Scientist: This site on holo-[acyl-carrier-protein] synthase mixes aromatic and aliphatic side chains with charges of both signs and a glycine-rich loop. How does a nanobody cover the greasy parts without paying too much to strip water from the polar ones?

The target is MKLVHGIDLVEIASTERLLNEPKDHHLKRCFTPAEQLSAGTGFERAAKLSGRFAAKEAVMKALGTGFGNGIGFLDIEVTTLQSGQPQITLFREAEKLANSYGISSWIVSTSHEAGFAVASVIGLGHDHRDDV

The starting nanobody is DVQLVESGGGLVQAGGSLRLSCAASGFEVLFYHMYWGRQAPGKGREWVSGISLLTGSTFYASSVKGRFTISRDNAKNTLYLQMNNLKPEDTALYYCARGWFGSGSTFYWGQGTQVTVSS

Folding the sequences together gives this model.
């Protein structure tokens, strides 16, 4: 069994400044349409998006990368199940990297308090070479 | 417009230290992945270090890990590279970049600052 872990923390006020920046369309650069829609329009929107941002960073940390393999924030999507539980889906270069490490599933937990959002992620899989 | 101006390069003996600066204008460094790269004569460009937007998570090439430290000062809109225990193979033109790997990749580069490490 193979296990990788990442954690990250994001200041919600910094996310608010990013979202209110009048140029460069940061919302679209950092979040998929599904992530944008499910964050809603209320006062908790910045906290929810901060949690998703932290989760994306935590995935990159768990894979031991950042910018070196061409992975961007849109290659990692954090959706919400009907239960309210967050779920991670990888695409493109992020998916390829996870597959190369034998990581096939992800567990994510997010929370926010005191002006910060935190995400912890665990990637799980089996070593293909040992197969047993 | 977007502008990146590197400084702090020079000639230094092996084992020495230098601190590079990258003054950014036209955007806030907090909101972008920022990078240091280098190019030695006759070689391709090599990524050296990066710092993630917002969180400030840092990344290093294996050749510099433990010797180089990337940082940023958001109030001064400036990126830094502290280079310790310099080796002759660190000799290169060092440049900072604003950009992003993956979807929507666009890179803006500075002109660079020369670092020369004598043995």
């Amino acid at each position: 069994m193979k296990l990788v872990h990442g954690i990250d923390l994001v200041e919600i006020a910094s996310t608010e400044r990013l979202l209110n920046e009048p140029k460069d369309h940061h919302l679209k650069r950092c979040f998929t349409p599904a992530e944008q829609l499910s964050a809603g329009t209320g006062f908790e929107r910045a906290a929810k998006l901060s949690g998703r941002f932290a989760a994306k960073e935590a995935v990159m940390k768990a894979l031991g990368t950042g910018f070196g393999n061409g992975i961007g924030f849109l290659d990692i999507e954090v959706t919400t199940l009907q239960s309210g539980q967050p779920q991670i889906t990888l695409f493109r270069e992020a998916e390829k990297l996870a597959n190369s490490y034998g990581i096939s599933s992800w567990i994510v937990s997010t929370s926010h308090e005191a002006g910060f959002a935190v995400a912890s992620v665990i990637g799980l899989g089996h070593d293909h070479r040992d197969d047993v | 417009d977007v502008q990146l101006v590197e400084s702090g390069g020079g000639l230094v003996q092996a084992g020495g230290s230098l601190r590079l600066s990258c003054a950014a204008s036209g955007f806030e460094v907090l909101f972008y992945h920022m990078y240091w790269g280098r190019q030695a004569p006759g070689k391709g460009r090599e990524w050296v270090s990066g710092i993630s937007l917002l969180t400030g998570s840092t990344f290093y090439a294996s050749s510099v890990k433990g010797r180089f430290t990337i940082s940023r000062d958001n109030a001064k809109n400036t990126l830094y590279l502290q280079m310790n225990n310099l080796k002759p193979e660190d000799t290169a033109l060092y440049y900072c970049a604003r950009g992003w790997f993956g979807s929507g990749s666009t890179f803006y580069w500075g002109q660079g600052t020369q670092v020369t490490v004598s043995s």

Colleague: We can compare each candidate with the incumbent, the best design so far. The structures are models, and every verdict of stronger, weaker or unchanged binding comes from computation, not measurement. Swaps are always in the binder, and numbering is sequential along each chain rather than by an antibody scheme.

Scientist: Take Phe101→Tyr in CDR3. The phenylalanine lies against target Phe67, Gly68 and Gly70.

Colleague: That is computed to be neutral, so the incumbent stays. The tyrosine sits against target Arg29 and Cys30 instead. Binder Ser52 and Leu54 gain contacts while Trp100 loses target Phe73, so gains and losses may cancel.

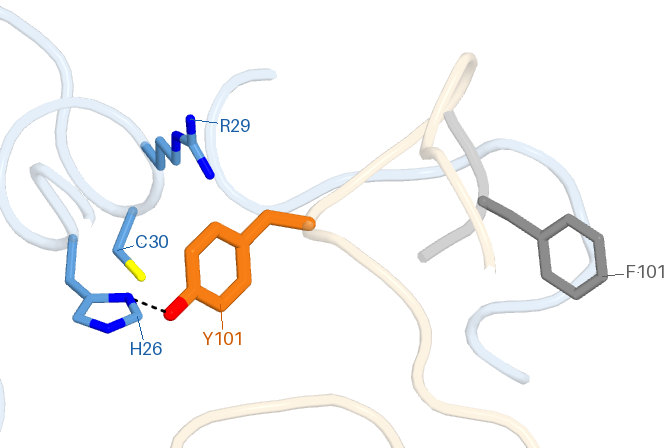
Phe101→Tyr near target His26, Arg29 and Cys30, with the old binder laid onto the new pose, the old side chain gray, the new one orange and target residues blue. Here and below, any dashes link polar atoms that lie close in one sampled model; the text follows the consensus of the predictions, so the two can differ.

Scientist: What about His33→Gln, Ser52→Tyr and Ser103→Trp together? His33 rests on target Phe73, Ser52 grazes target Glu57, and Ser103 has no steady partner.

Colleague: The set is computed to be strongly unfavorable and is dropped. No reliable pose emerges. Two large rings replacing serines could crowd the interface, but no single swap can be blamed.

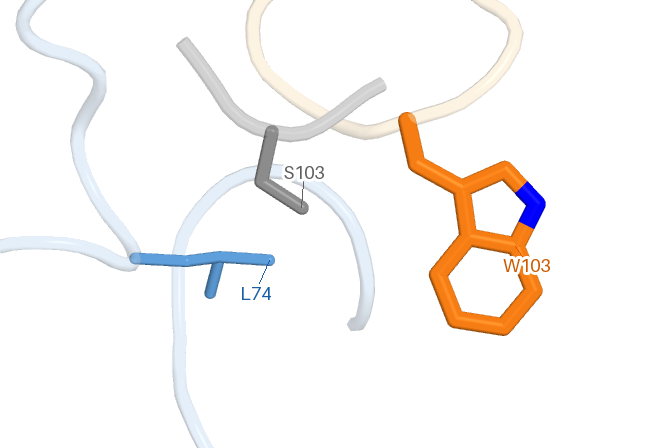
Ser103→Trp near target Leu74, with the variant laid onto the earlier design's pose.

Scientist: And His33→Glu alone, at that CDR1 position touching target Phe73?

Colleague: This is computed to be favorable and becomes the incumbent. Glu33 touches target Phe67 as well as Phe73. Binder Tyr32 now meets target Arg29, and the backbone of binder Phe31 hydrogen-bonds to it, though losses include binder Glu28's salt bridge to target Arg17. An acid may help CDR1 settle beside the positive Arg29.

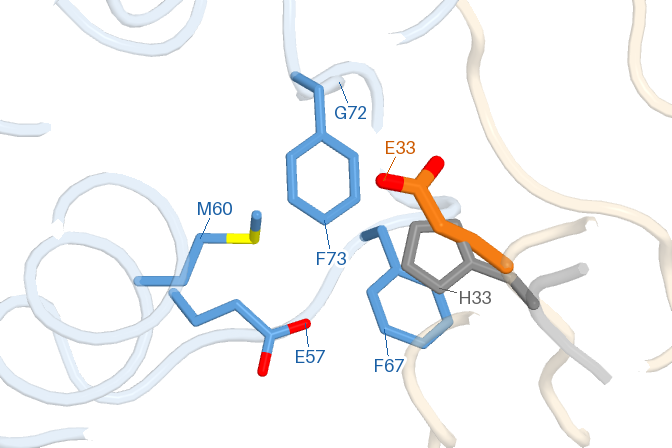
His33→Glu with target Glu57, Met60, Phe67, Gly72 and Phe73.

Scientist: How does Tyr32→Leu fare? The tyrosine lies against target His26 and Arg29.

Colleague: It is computed to be highly unfavorable, so Tyr32 stays. The binder cannot be placed with confidence. A flat ring probably fits against histidine and arginine in a way that branched leucine cannot.

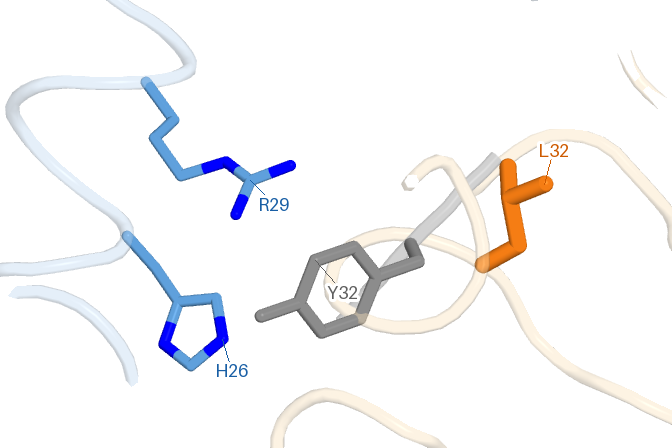
Tyr32→Leu beside target His26 and Arg29.

Scientist: Consider Glu28→Arg, Tyr32→Thr and Tyr35→Gln, all in CDR1. Glu28 sits near the like charge of target Glu21, Tyr32 meets target His26 and Arg29, and Tyr35 covers target Phe67 and Gly68.

Colleague: Together they are computed to be unfavorable, and none is kept. There is no trustworthy pose to inspect. Losing both rings may outweigh any relief of charge repulsion.

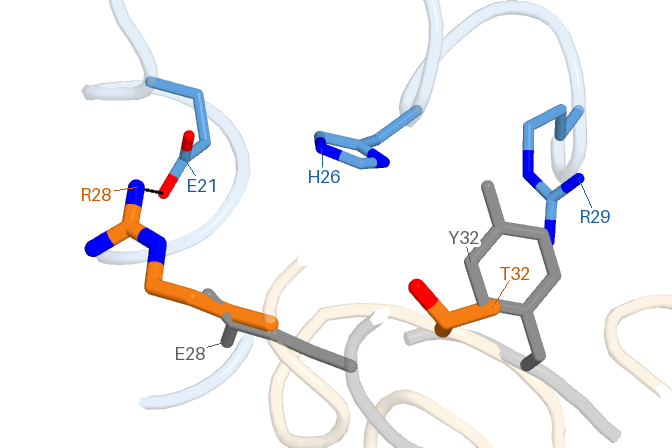
Tyr32→Thr and Glu28→Arg with target Glu21, His26 and Arg29.

Scientist: What of Leu53→Glu with Phe107→His? Binder Leu53, in CDR2, nestles against target Phe53 and Phe73, while Phe107 makes no lasting contact.

Colleague: The incumbent holds, as this pair is computed to be strongly unfavorable. The pose is uncertain, but pressing a carboxylate against two phenylalanines would plausibly cost it its hydration with little in return.

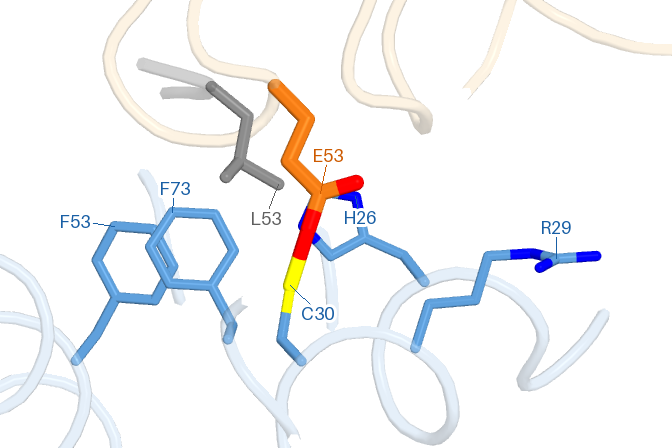
Leu53→Glu among target His26, Arg29, Cys30, Phe53 and Phe73.

Scientist: Another candidate has Tyr32→Asp and Tyr35→Arg, replacing the ring on target His26 and Arg29 and the ring on target Phe67 and Gly68.

Colleague: That is computed to be unfavorable and is set aside. The binder shifts, with Asp32 only brushing its old partners and Arg35 just reaching target Phe67. Binder Phe31 also loses its backbone bond to target Arg29. These charges seem a poor substitute for aromatic surface.

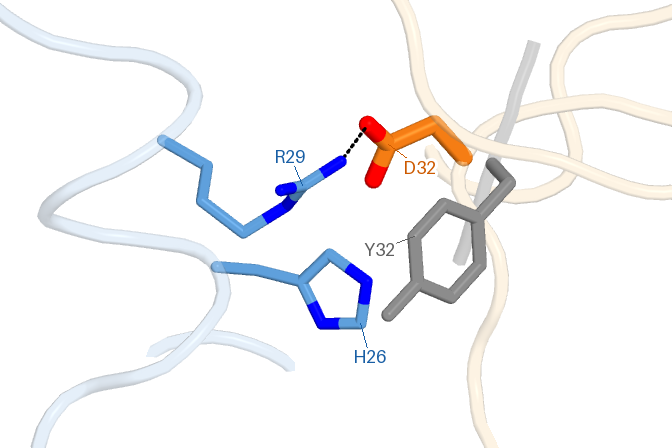
Tyr32→Asp beside target His26 and Arg29.

Scientist: And Trp100→Asp in CDR3? In the incumbent, the tryptophan leans on target Ile71 and Gly72.

Colleague: The swap is computed to be unfavorable, so it is not adopted. Asp100 hardly reaches target Arg29, the pose moves, and binder framework residue Trp47 loses its hold on target Gly66 and Phe67. The cost may come from adding a charge that finds no firm partner.

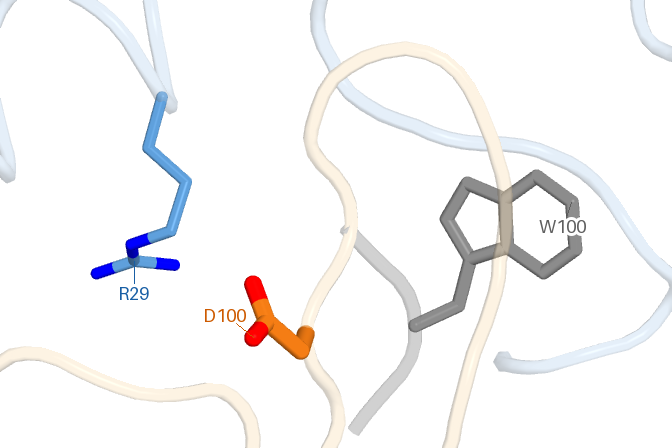
Trp100→Asp near target Arg29, with the old binder laid onto the new pose.

Scientist: What happens with Ser57→Phe and Phe107→His? Binder Ser57 hydrogen-bonds to target Asp8 and Glu57, and Phe107 still has no regular partner.

Colleague: Predicted binding is about unchanged, and the incumbent remains. In a shifted pose, Phe57 lies against target Lys61 and Thr65, perhaps trading hydrogen bonds for packing. His107 makes no steady contact. Its being tolerated here suggests that Leu53→Glu is the costly half of the earlier pair.

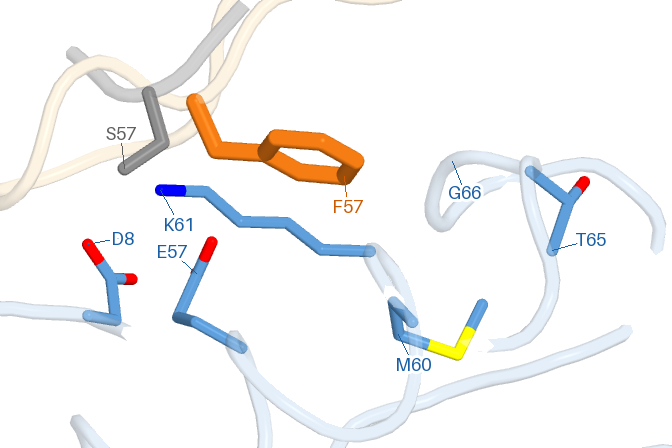
Ser57→Phe with target Asp8, Glu57, Lys61 and Thr65.

Scientist: How about Phe31→Lys? The ring touches target Leu18, Glu21 and His26, and the backbone hydrogen-bonds to target Arg29.

Colleague: Lysine is computed to be unfavorable and is not carried forward. No dependable pose results. Although it could in principle pair with target Glu21, a ring covering target Leu18 is probably worth more.

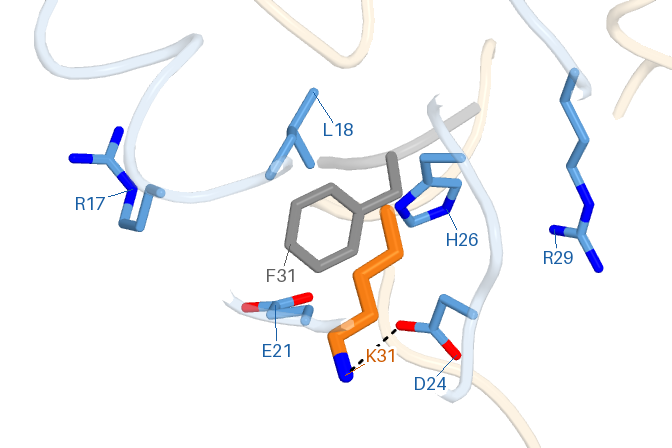
Phe31→Lys near target Leu18, Glu21, His26 and Arg29.

Scientist: Then take Phe31→Tyr, starting from those same contacts, with Thr55→His. The CDR2 threonine touches target Val10 and Phe53 and hydrogen-bonds to target Glu57.

Colleague: The pair is computed to be favorable, and both swaps enter the incumbent. Tyr31 keeps target Leu18 and Glu21 and the backbone bond to Arg29. His55 hydrogen-bonds to target Asp8 and fits against Phe53 and Glu57. A polar ring plausibly suits that acidic, aromatic patch, though the credit cannot be divided between the swaps.

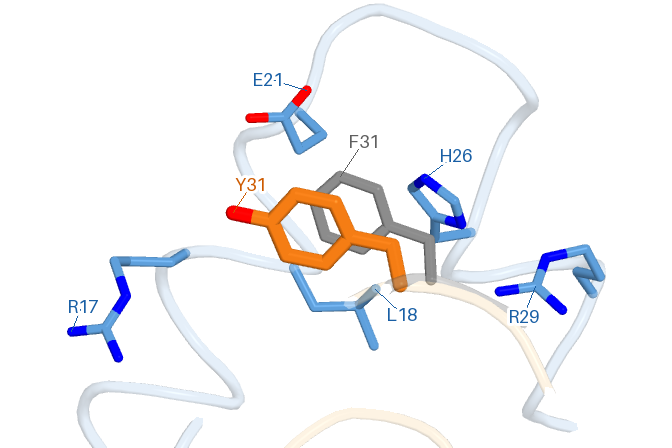
Phe31→Tyr with target Arg17, Leu18, Glu21, His26 and Arg29.

Scientist: What about Ser57→Thr, Phe59→Ala and Trp100→Gly? Ser57 now only skims target Asp8, Glu57 and Lys61. Phe59 covers target Met60, Lys61, Thr65 and Gly66, and Trp100 lies along target Gly68, Gly70 and Ile71.

Colleague: This candidate is computed to be favorable and takes over as incumbent. Thr57 meets target Lys61, Ala59 retains target Thr65, and Gly100 has no stable contact. The contacts alone do not explain the gain. Perhaps less bulk lets the binder sit more easily beside the target's glycine-rich loop.

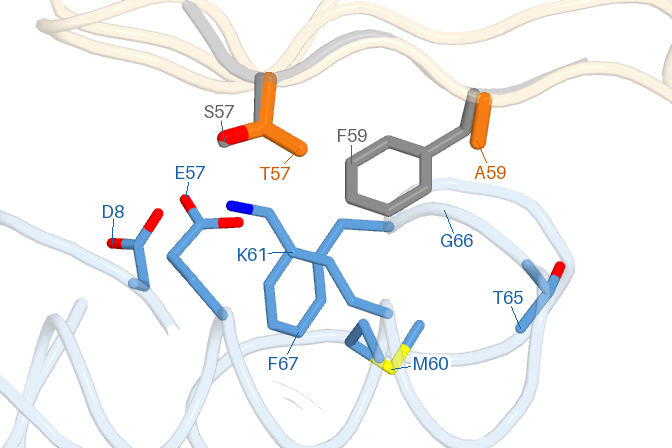
Phe59→Ala and Ser57→Thr near target Met60, Lys61, Thr65 and Gly66.

Scientist: And Tyr32→His? The tyrosine now hydrogen-bonds to target Asp24 and rests against Asp24, His26 and Arg29.

Colleague: Tyrosine stays, because histidine is computed to be unfavorable. It keeps the same partners and the hydrogen bond, so these offer no explanation. The smaller ring may simply cover them less well.

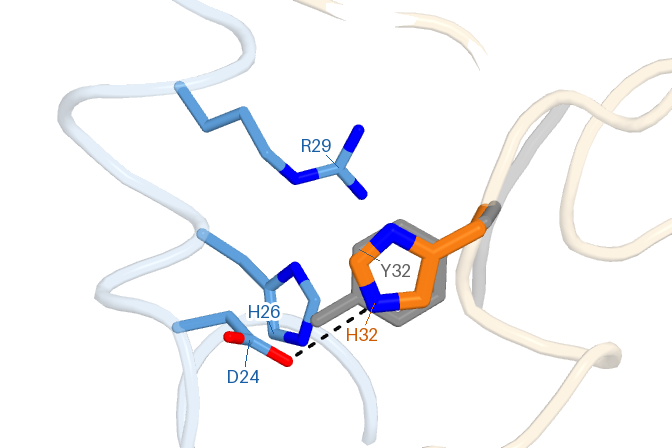
Tyr32→His with target Asp24, His26 and Arg29.

Scientist: What does Gly100→Trp do, restoring the ring where glycine has no steady contact?

Colleague: The reversal is computed to be unfavorable, so Gly100 is retained. Tryptophan reaches target Gly68 and Gly70, but binder Glu33 loses target Phe67 and binder Phe101 loses target Arg29. This isolates a preference for glycine over tryptophan in this background, possibly because the bulk disturbs neighboring contacts.

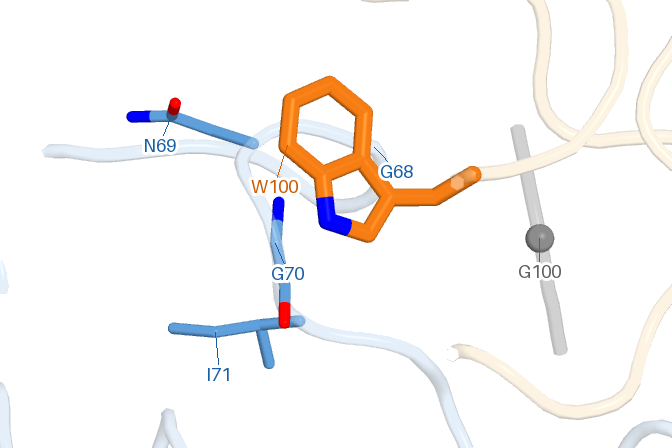
Gly100→Trp beside target Gly68, Asn69, Gly70 and Ile71.

Scientist: Consider His55→Ile. The histidine hydrogen-bonds to target Asp8 and sits against Asp8, Phe53 and Glu57.

Colleague: That is computed to be unfavorable by a wide margin, and His55 stays. No convincing pose is found. Threonine and histidine can each hydrogen-bond to a target acid here, whereas isoleucine would likely shield those acids from water without offering a partner.

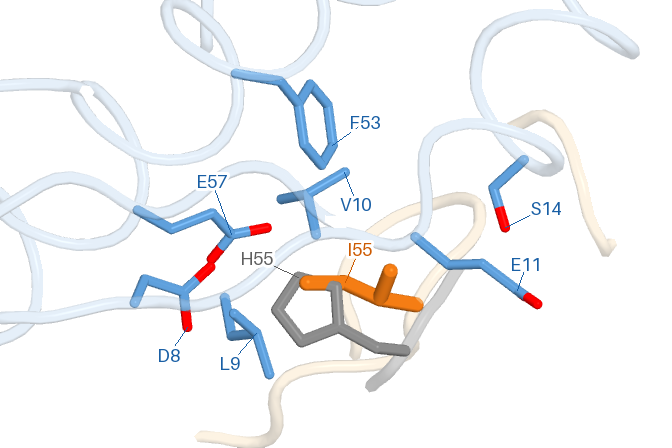
His55→Ile among target Asp8, Val10, Phe53 and Glu57.

Scientist: How do Gly26→Gln and Phe101→Glu fare? Binder Gly26 makes a backbone hydrogen bond to target Lys23, and Phe101 lies against target Arg29.

Colleague: They are computed to be strongly unfavorable, and neither is kept. Glu101 does form a salt bridge with target Arg29, but Gln26 has no steady contact, binder Leu53 loses target Leu18, and binder His55 loses its bond to target Asp8. The loss of either glycine's flexibility or the ring could be responsible.

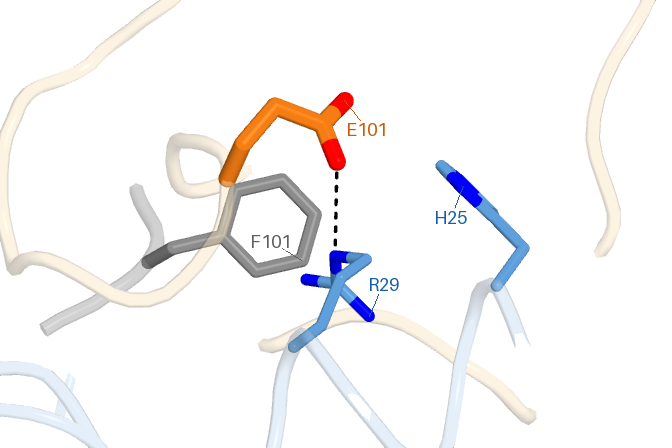
Phe101→Glu near target His25 and Arg29.

Scientist: Which design comes out best overall?

Colleague: The one carrying Phe31→Tyr, His33→Glu, Thr55→His, Ser57→Thr, Phe59→Ala and Trp100→Gly. Its predicted binding is far better than the start's, with moderate confidence in the modelled interface.

Its sequence is DVQLVESGGGLVQAGGSLRLSCAASGFEVLYYEMYWGRQAPGKGREWVSGISLLHGTTAYASSVKGRFTISRDNAKNTLYLQMNNLKPEDTALYYCARGGFGSGSTFYWGQGTQVTVSS

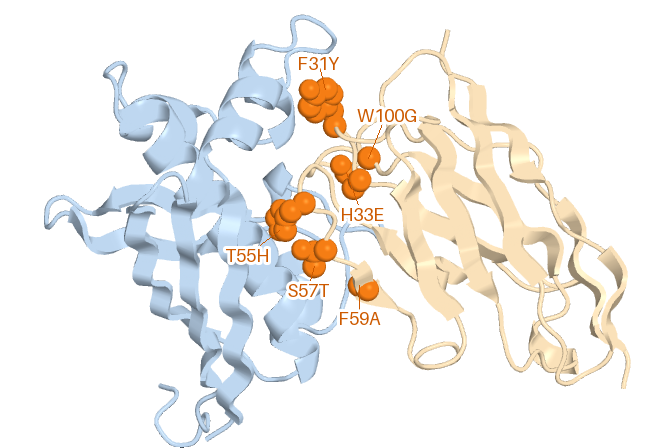
The whole final complex, with the target pale blue, the binder pale orange and side chains that differ from the start as orange spheres.

Scientist: So what does this target want from a binder?

Colleague: The predictions favor an interface carried mainly by CDR1 and CDR2. In CDR1, that means an aromatic ring at 31 over target Leu18, tyrosine at 32 against target Asp24, His26 and Arg29, and glutamate at 33, which forms a salt bridge with that arginine in the final model. In CDR2, the best design keeps leucines at 53 and 54 on the hydrophobic patch around target Leu18 and Phe53, with a hydrogen-bonding side chain such as histidine at 55 facing target Asp8.

They also favor modest side chains at binder positions 57, 59 and 100 as a set, with only Gly100 supported on its own, and accept phenylalanine or tyrosine at 101. They argue against replacing Tyr32, and against lysine at 31, isoleucine at 55, aspartate at 100 and probably an acid at 53. An extra contact or salt bridge is not expected to help if it costs the packing and hydrogen bonds already in place.